# Side-chain swaps in a minibinder against a Vibrio YecA family protein

A methionine at the very start of the target, a YecA family protein from Vibrio, leads into a strand that a binder can pair with. Nearby lie a helix and a cysteine-rich loop.

Target sequence, possibly one domain of the protein: MLMVKFDPKIITKETLHKCGLSELSTLQIERQVESTELRCLENVHKYISVNGGDVQFGWILTLIGNVIMQLTAHAVVKRDDGSLLCVSLNDNRNGKIHFSVDDSIANSIKNGHLPSRYVALVDDQNLVSYVKLMQEQDKLRLEGHTLSSDHLLQIQEQYPRLLAIAKSHTKRNDSCFCGSGLKRKKCCG

Starting minibinder, 66 residues: MKRLFITVTMSVDEDDKAHYSLKSRSKGELSEELKELIKELERLAEKGEKPSKVIEVAMKINEAMQ

The two are predicted to dock like this:
Amino acid sequence: MLMVKFDPKIITKETLHKCGLSELSTLQIERQVESTELRCLENVHKYISVNGGDVQFGWILTLIGNVIMQLTAHAVVKRDDGSLLCVSLNDNRNGKIHFSVDDSIANSIKNGHLPSRYVALVDDQNLVSYVKLMQEQDKLRLEGHTLSSDHLLQIQEQYPRLLAIAKSHTKRNDSCFCGSGLKRKKCCG
Amino acid sequence: MKRLFITVTMSVDEDDKAHYSLKSRSKGELSEELKELIKELERLAEKGEKPSKVIEVAMKINEAMQ
Repeated sequence: MLMVKFDPKIITKETLHKCGLSELSTLQIERQVESTELRCLENVHKYISVNGGDVQFGWILTLIGNVIMQLTAHAVVKRDDGSLLCVSLNDNRNGKIHFSVDDSIANSIKNGHLPSRYVALVDDQNLVSYVKLMQEQDKLRLEGHTLSSDHLLQIQEQYPRLLAIAKSHTKRNDSCFCGSGLKRKKCCG
Repeated sequence: MKRLFITVTMSVDEDDKAHYSLKSRSKGELSEELKELIKELERLAEKGEKPSKVIEVAMKINEAMQ
């Protein structure tokens, strides 16, 4: 399965509302020498034991083809000044990382897994089908199940259609559906 | 059937420089074509290549996984 995501530069209030969210913060990133993105809660606890602060749960917001918002549950450090620090993300993600606080995520952790959510941003039936496949993948992962090869192939086979849908909803002078912040005509065409 | 999982996360900083995070896992032997395309994707990502070129290689990987 191949997936290309991007950290959007700007998330409008309308888009945030479509995701069922109300507030955004921006993460600060400080890579820890032996941290991994898969162990964000462990990384946070290790950081806090030395440096202080509190655990803060929330959603990282990334776009898939500019038509799906992926909400990835994540744990970060809340410093005493209220700033939010990610100690798990790779340094190669130096762009703006949007984060929406949600303490209820703590109740959704299963088998050491944090949930993901997928929200269609435009009305398209092929997009709805893709979101359903992704949401079922996450449900099975969170429950500790292994996805079948057929399920993963279905997701992979829909990805070119997703990009075509994203392109059809982006005018040539709009920000590109890949999330570069460049005009579509100057980026992915 | 080969199982290949690749996630590319892209961001663009204030100077319009692209940054990439790649995660990959595979089961079974990959074709030489897939191996070369993955190496090319990694090279483009490390150099901070523009997103349109990275997506071109990603789409070739997607075709080669068919």

The binder's first strand runs along target Met1 to Asp7, its second strand meets the loop around target Arg93, and its second helix faces the target's helix and cysteine-rich loop. All structures and changes in binding here are computed, not measured.

## p.Leu4Val and p.Thr7Val

In the binder's first strand, Leu4 pairs its backbone with target Met1, and Thr7 rests against target Lys5. How is a variant with valine at both positions predicted to fare against the starting design?

Result: It fares better, and both swaps are kept. Val4 preserves the pairing, while Val7 only grazes target Met3 and Lys5. Valine's preference for strands may help, but neither swap can be credited alone.

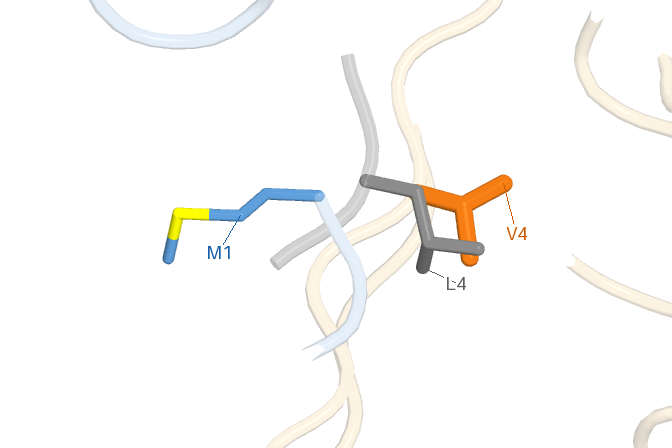
The p.Leu4Val swap beside target Met1, with the old side chain gray, the new one orange and the target blue. Dashes in these pictures mark polar contacts in a single prediction; the text goes by what most predictions agree on, which may be fewer bonds.

## p.Met59Glu

Binder Met59, in the second helix, lies against target Tyr159 and Pro160. Is a glutamate variant expected to hold on as well as the best design so far?

Result: No, it holds on far less well in the prediction and is dropped. Glu59 touches target Leu163 and forms a salt bridge with Lys167, which apparently cannot repay the lost nonpolar packing.

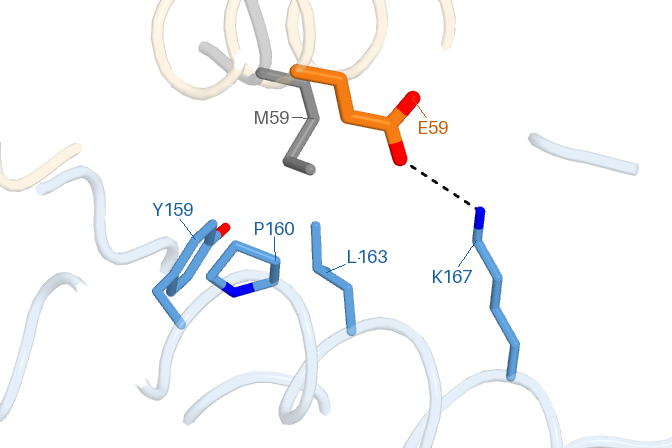
The p.Met59Glu swap among target Tyr159, Pro160, Leu163 and Lys167.

## p.Ser21Pro and p.Ile55Leu

Binder Ser21, in the second strand, contacts target Arg93, while Ile55, in the second helix, contacts target Val4 and Cys178. Does this variant grip more tightly?

Result: Seemingly not; its predicted grip loosens greatly, and neither swap stays. Pro21 still meets Arg93, but Leu55 loses Cys178. Proline may distort the strand, leucine may fit less well, or both.

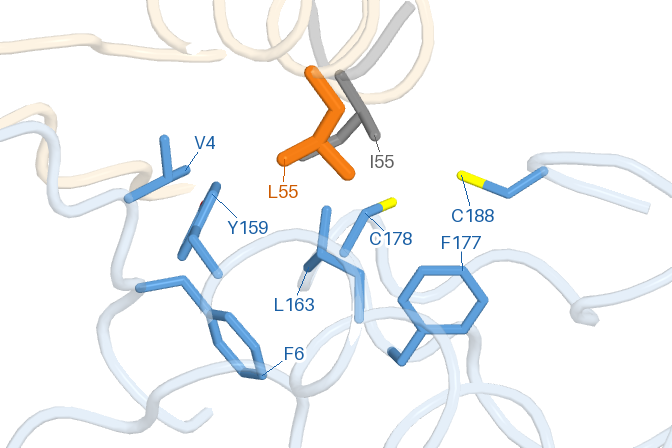
The p.Ile55Leu swap near target Val4, Phe6, Cys178 and Cys188.

## p.Arg3Val

Binder Arg3, early in the first strand, hydrogen-bonds to target Ser149. Does valine improve complementarity here?

Result: No, predicted binding worsens, so arginine stays. Val3 only brushes target Leu152. Its short side chain cannot make the hydrogen bond, which may matter in this particular design.

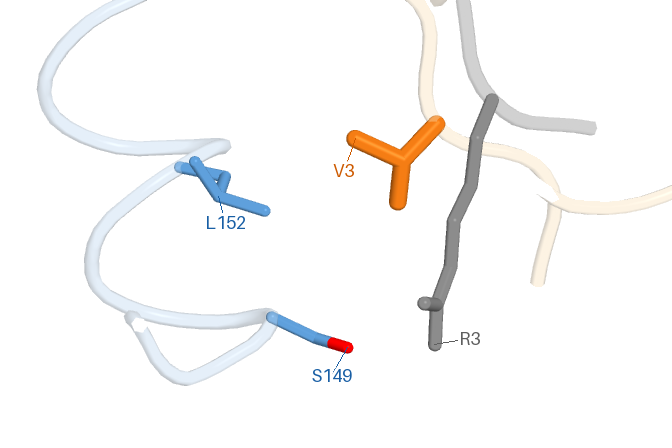
The p.Arg3Val swap beside target Ser149 and Leu152.

## p.Ile6Ala and p.Met10Tyr

In the binder's first strand, Ile6 makes backbone bonds with target Met1 and Met3 and touches Leu2. Binder Met10 pairs likewise with target Lys5 and Asp7 and touches Phe6. How does the double swap fare in the prediction?

Result: It fares far worse and is discarded. The backbone bonds survive, and Tyr10 adds contacts with target Val4 and Lys5 and a hydrogen bond to the Cys178 backbone. However, the binder's second helix loses contacts with target Cys188 and Pro160. The ring may crowd the interface, or alanine may cover Leu2 too thinly.

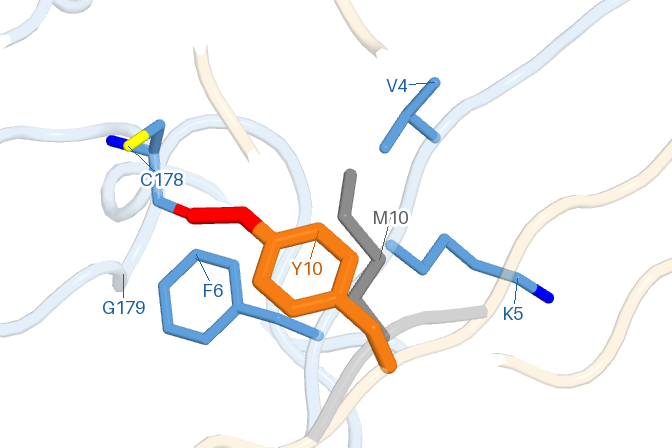
The p.Met10Tyr swap among target Val4, Lys5, Phe6 and Cys178.

## p.Tyr20Phe

Binder Tyr20, in the second strand, has a backbone hydrogen bond with target Asn92. Does the variant hold on as well without the ring's hydroxyl?

Result: No, its computed hold is much weaker, and tyrosine stays. Phe20 loses the bond and just skims target Arg93, while binder Thr9 parts from target Lys5 and Arg93. The strands may shift, though the contacts do not show why one hydroxyl matters so much.

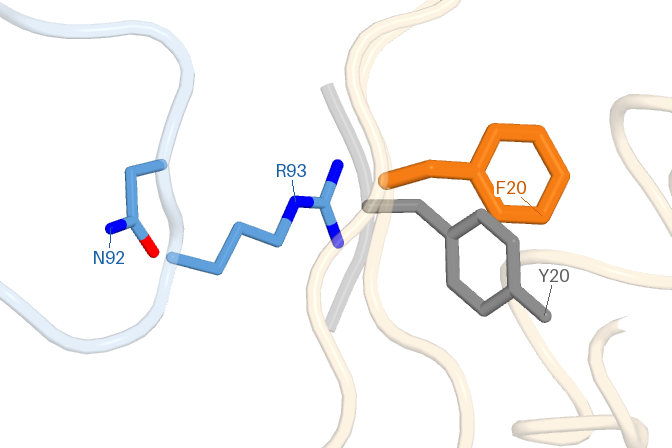
The p.Tyr20Phe swap beside target Asn92 and Arg93.

## p.Met10Val

Binder Met10 pairs with the backbone of target Lys5 and Asp7 and leans on Phe6. Does a valine variant hold on more tightly?

Result: Seemingly yes; predicted binding improves, making this the best design so far. Val10 keeps the same partners, so new contacts do not explain the gain. A compact, beta-branched side chain may steady the paired strand.

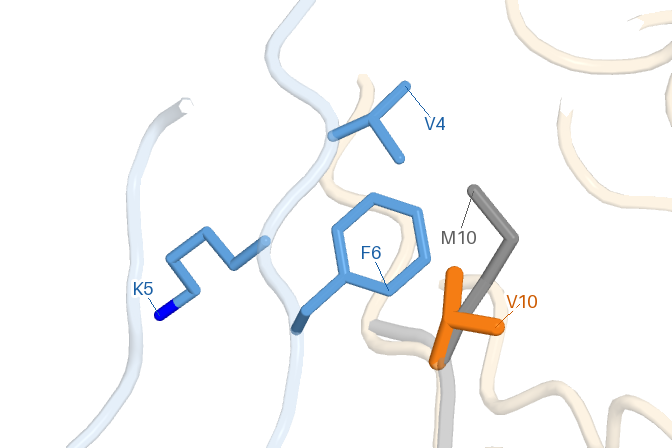
The p.Met10Val swap beside target Val4, Lys5 and Phe6.

## p.Thr9Ser and p.Met65Leu

Binder Thr9, in the first strand, touches target Arg93, and Met65, late in the second helix, touches target Gln156. Do these swaps improve the fit?

Result: No, predicted binding is about unchanged, and neither is adopted. Ser9 only grazes target Lys5 and Arg93, while Leu65 keeps Gln156. Both conservative swaps may be tolerated, or their effects may cancel.

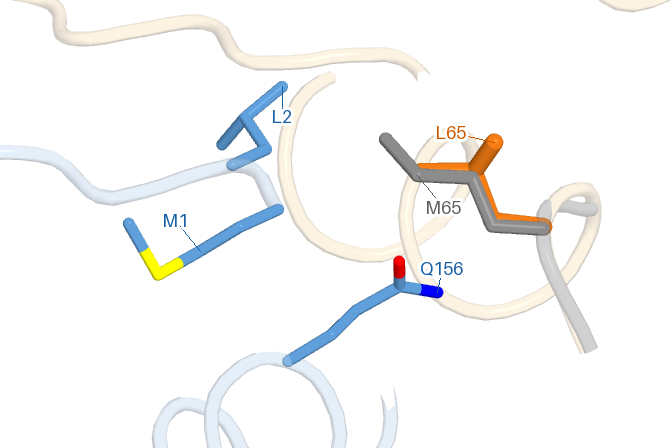
The p.Met65Leu swap near target Met1, Leu2 and Gln156.

## p.Val10Pro and p.His19Arg

Binder Val10 pairs with target Lys5 and Asp7 and contacts Phe6, while His19, in the binder's second strand, rests on target Asn94. How is this variant predicted to compare with the best design so far?

Result: It fares far worse and is dropped. Its placement on the target is too uncertain to read contacts from. Proline lacks the amide hydrogen used in strand pairing, making it the likelier cause, although arginine may contribute.

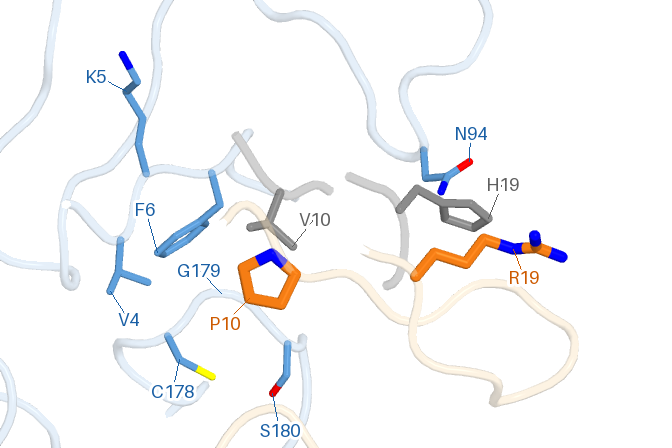
The p.Val10Pro and p.His19Arg swaps, with target residues including Lys5, Phe6 and Asn94.

## p.Met59Glu, with Val10 in place

Binder Met59 still lies against target Tyr159 and Pro160. Does the current design hold on as well with glutamate there?

Result: No, its modelled hold is far weaker, and methionine stays. Glu59 again bridges to target Lys167, but binder Pro51, Ser52 and Ile55 lose contacts with the cysteine-rich loop. Both glutamate variants suggest that this patch prefers a nonpolar partner.

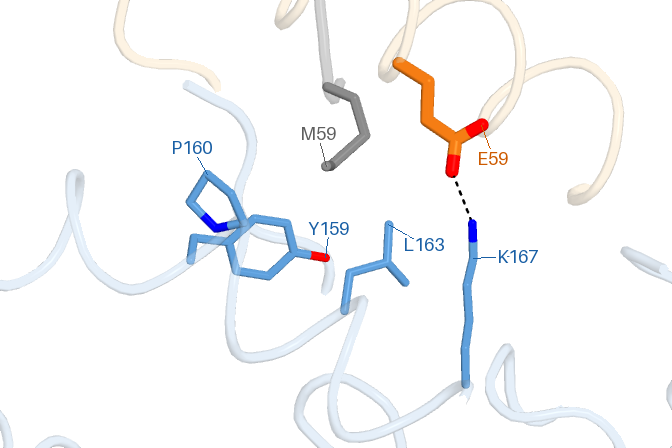
The p.Met59Glu swap with target Tyr159, Pro160, Leu163 and Lys167.

## p.Arg3Val, with Val10 in place

Binder Arg3 now touches target Leu152 as well as hydrogen-bonding to Ser149. Does valine tighten the grip in this setting?

Result: Seemingly not; the predicted grip stays similar, and arginine is retained. Val3 rests against Ser149, and binder Asp13 gains a backbone hydrogen bond with target Lys9, perhaps compensating. Arginine's value appears to depend on context.

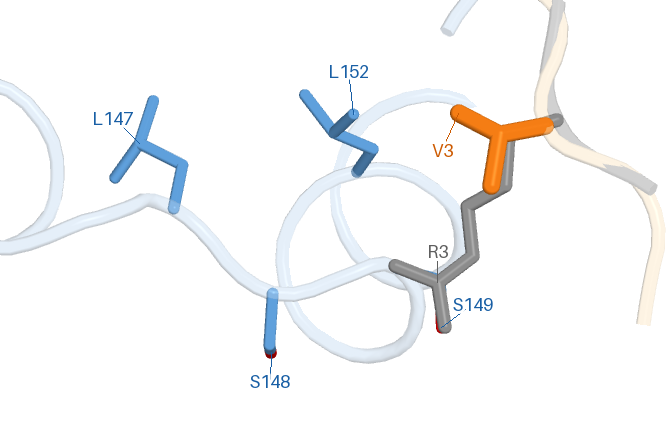
The p.Arg3Val swap near target Leu147, Ser148, Ser149 and Leu152.

## p.Val4Ile

Binder Val4 meets target Met1 through its backbone. Does the larger isoleucine improve complementarity?

Result: No, computed binding is essentially unchanged, so valine stays. Ile4 makes the same bond, and its extra carbon probably finds nothing on the target to touch.

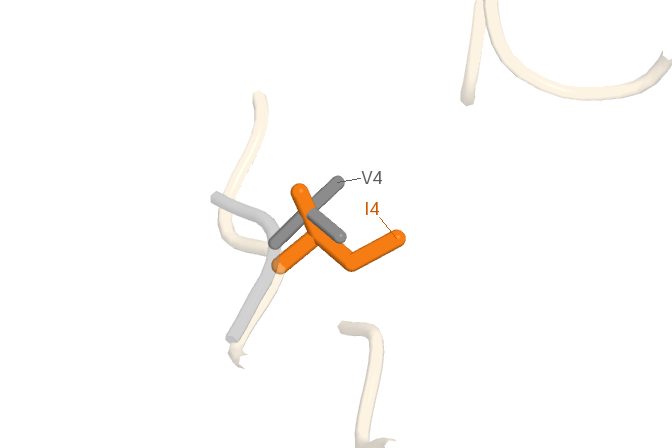
The p.Val4Ile swap, with no target residue close enough to draw.

## p.Val8Ala and p.Pro51Ser

Binder Val8 pairs with target Met3 and Lys5 and sits against target Val4. Pro51, in the binder's second helix, nestles against target Phe6, Ser180 and Leu182. How is this variant expected to fare?

Result: It fares far worse and is set aside. Ala8 keeps the pairing but loses Val4. Ser51 hydrogen-bonds to the backbone of target Cys178 and Ser180 but leaves Phe6 and Leu182. Lost nonpolar packing at either position probably outweighs the new bonds.

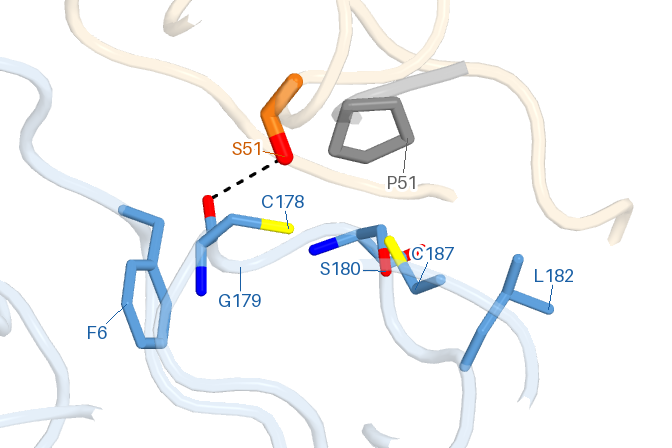
The p.Pro51Ser swap among target Phe6, Cys178, Ser180 and Leu182.

## p.Ala58Val and p.Asn62Ala

In the binder's second helix, Ala58 touches target Leu2 and Asn62 touches target Pro160. Does this variant hold on as well as before?

Result: Yes, and even better by prediction, so both swaps are kept. Val58 reaches target Leu2, Val4 and Tyr159, while Ala62 only brushes Leu2 and Pro160. Filling nonpolar space plausibly helps, although removing the polar asparagine could help too.

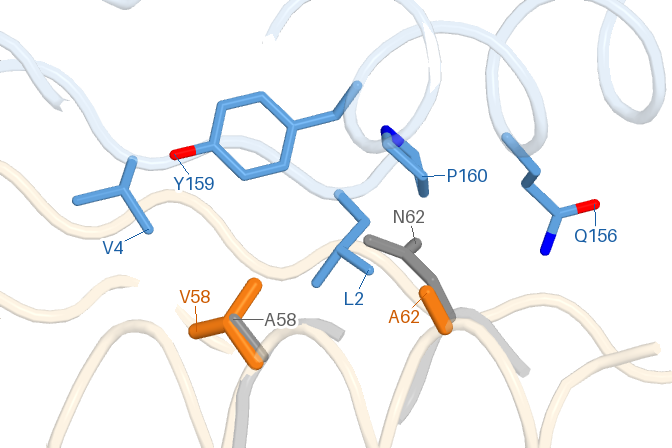
The p.Ala58Val and p.Asn62Ala swaps near target Leu2, Val4, Tyr159 and Pro160.

## p.His19Tyr and p.Tyr20Trp

In the binder's second strand, His19 lies against target Arg93 and Asn94, and Tyr20 now only grazes Asn92. Do larger rings tighten the grip?

Result: Seemingly not; the predicted grip loosens sharply, and both swaps are dropped. Tyr19 keeps Arg93 but loses Asn94, while Trp20 makes a backbone hydrogen bond with Arg93. One or both rings may be too bulky beside this polar loop.

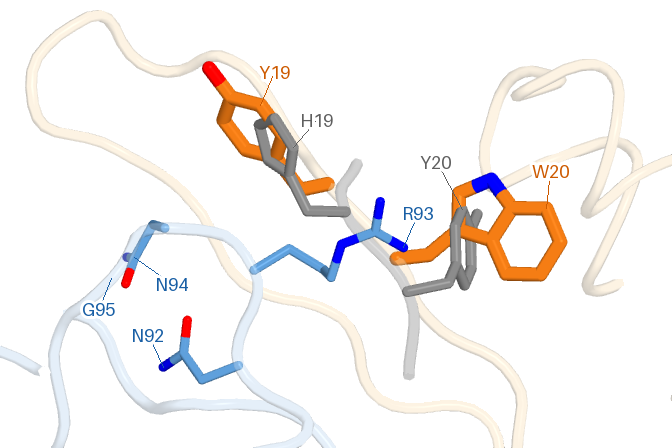
The p.His19Tyr and p.Tyr20Trp swaps beside target Asn92, Arg93, Asn94 and Gly95.

## What this target wants from a binder

The best design overall carries p.Leu4Val, p.Thr7Val, p.Met10Val, p.Ala58Val and p.Asn62Ala. It is predicted to bind far better than the start, with a confidently modelled interface.

Final sequence: MKRVFIVVTVSVDEDDKAHYSLKSRSKGELSEELKELIKELERLAEKGEKPSKVIEVVMKIAEAMQ

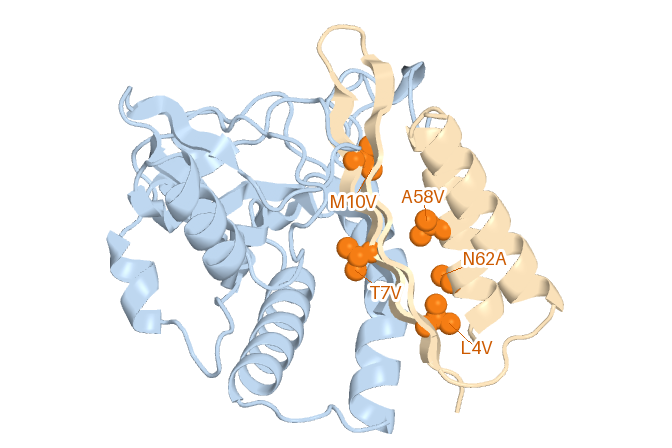
The final complex, with the target pale blue, the binder pale orange and side chains that differ from the start as orange spheres.

The predictions favor a binder strand that pairs with target Met1 to Asp7 through positions 4, 6, 8 and 10, each carrying a beta-branched, nonpolar side chain. On the binder's second helix, they favor nonpolar packing: Pro51 and Ile55 toward the target's strand and cysteine-rich loop, and Val58 and Met59 toward target Leu2, Tyr159 and Pro160. Beside the target's Arg93 loop, they favor keeping binder His19 and Tyr20.

They argue against glutamate at binder position 59, despite its salt bridge, and phenylalanine at 20. Less certainly, because these swaps come in pairs, they also disfavor proline in the strands, alanine at 6 or 8, serine at 51, leucine at 55, and larger rings at 10, 19 or 20.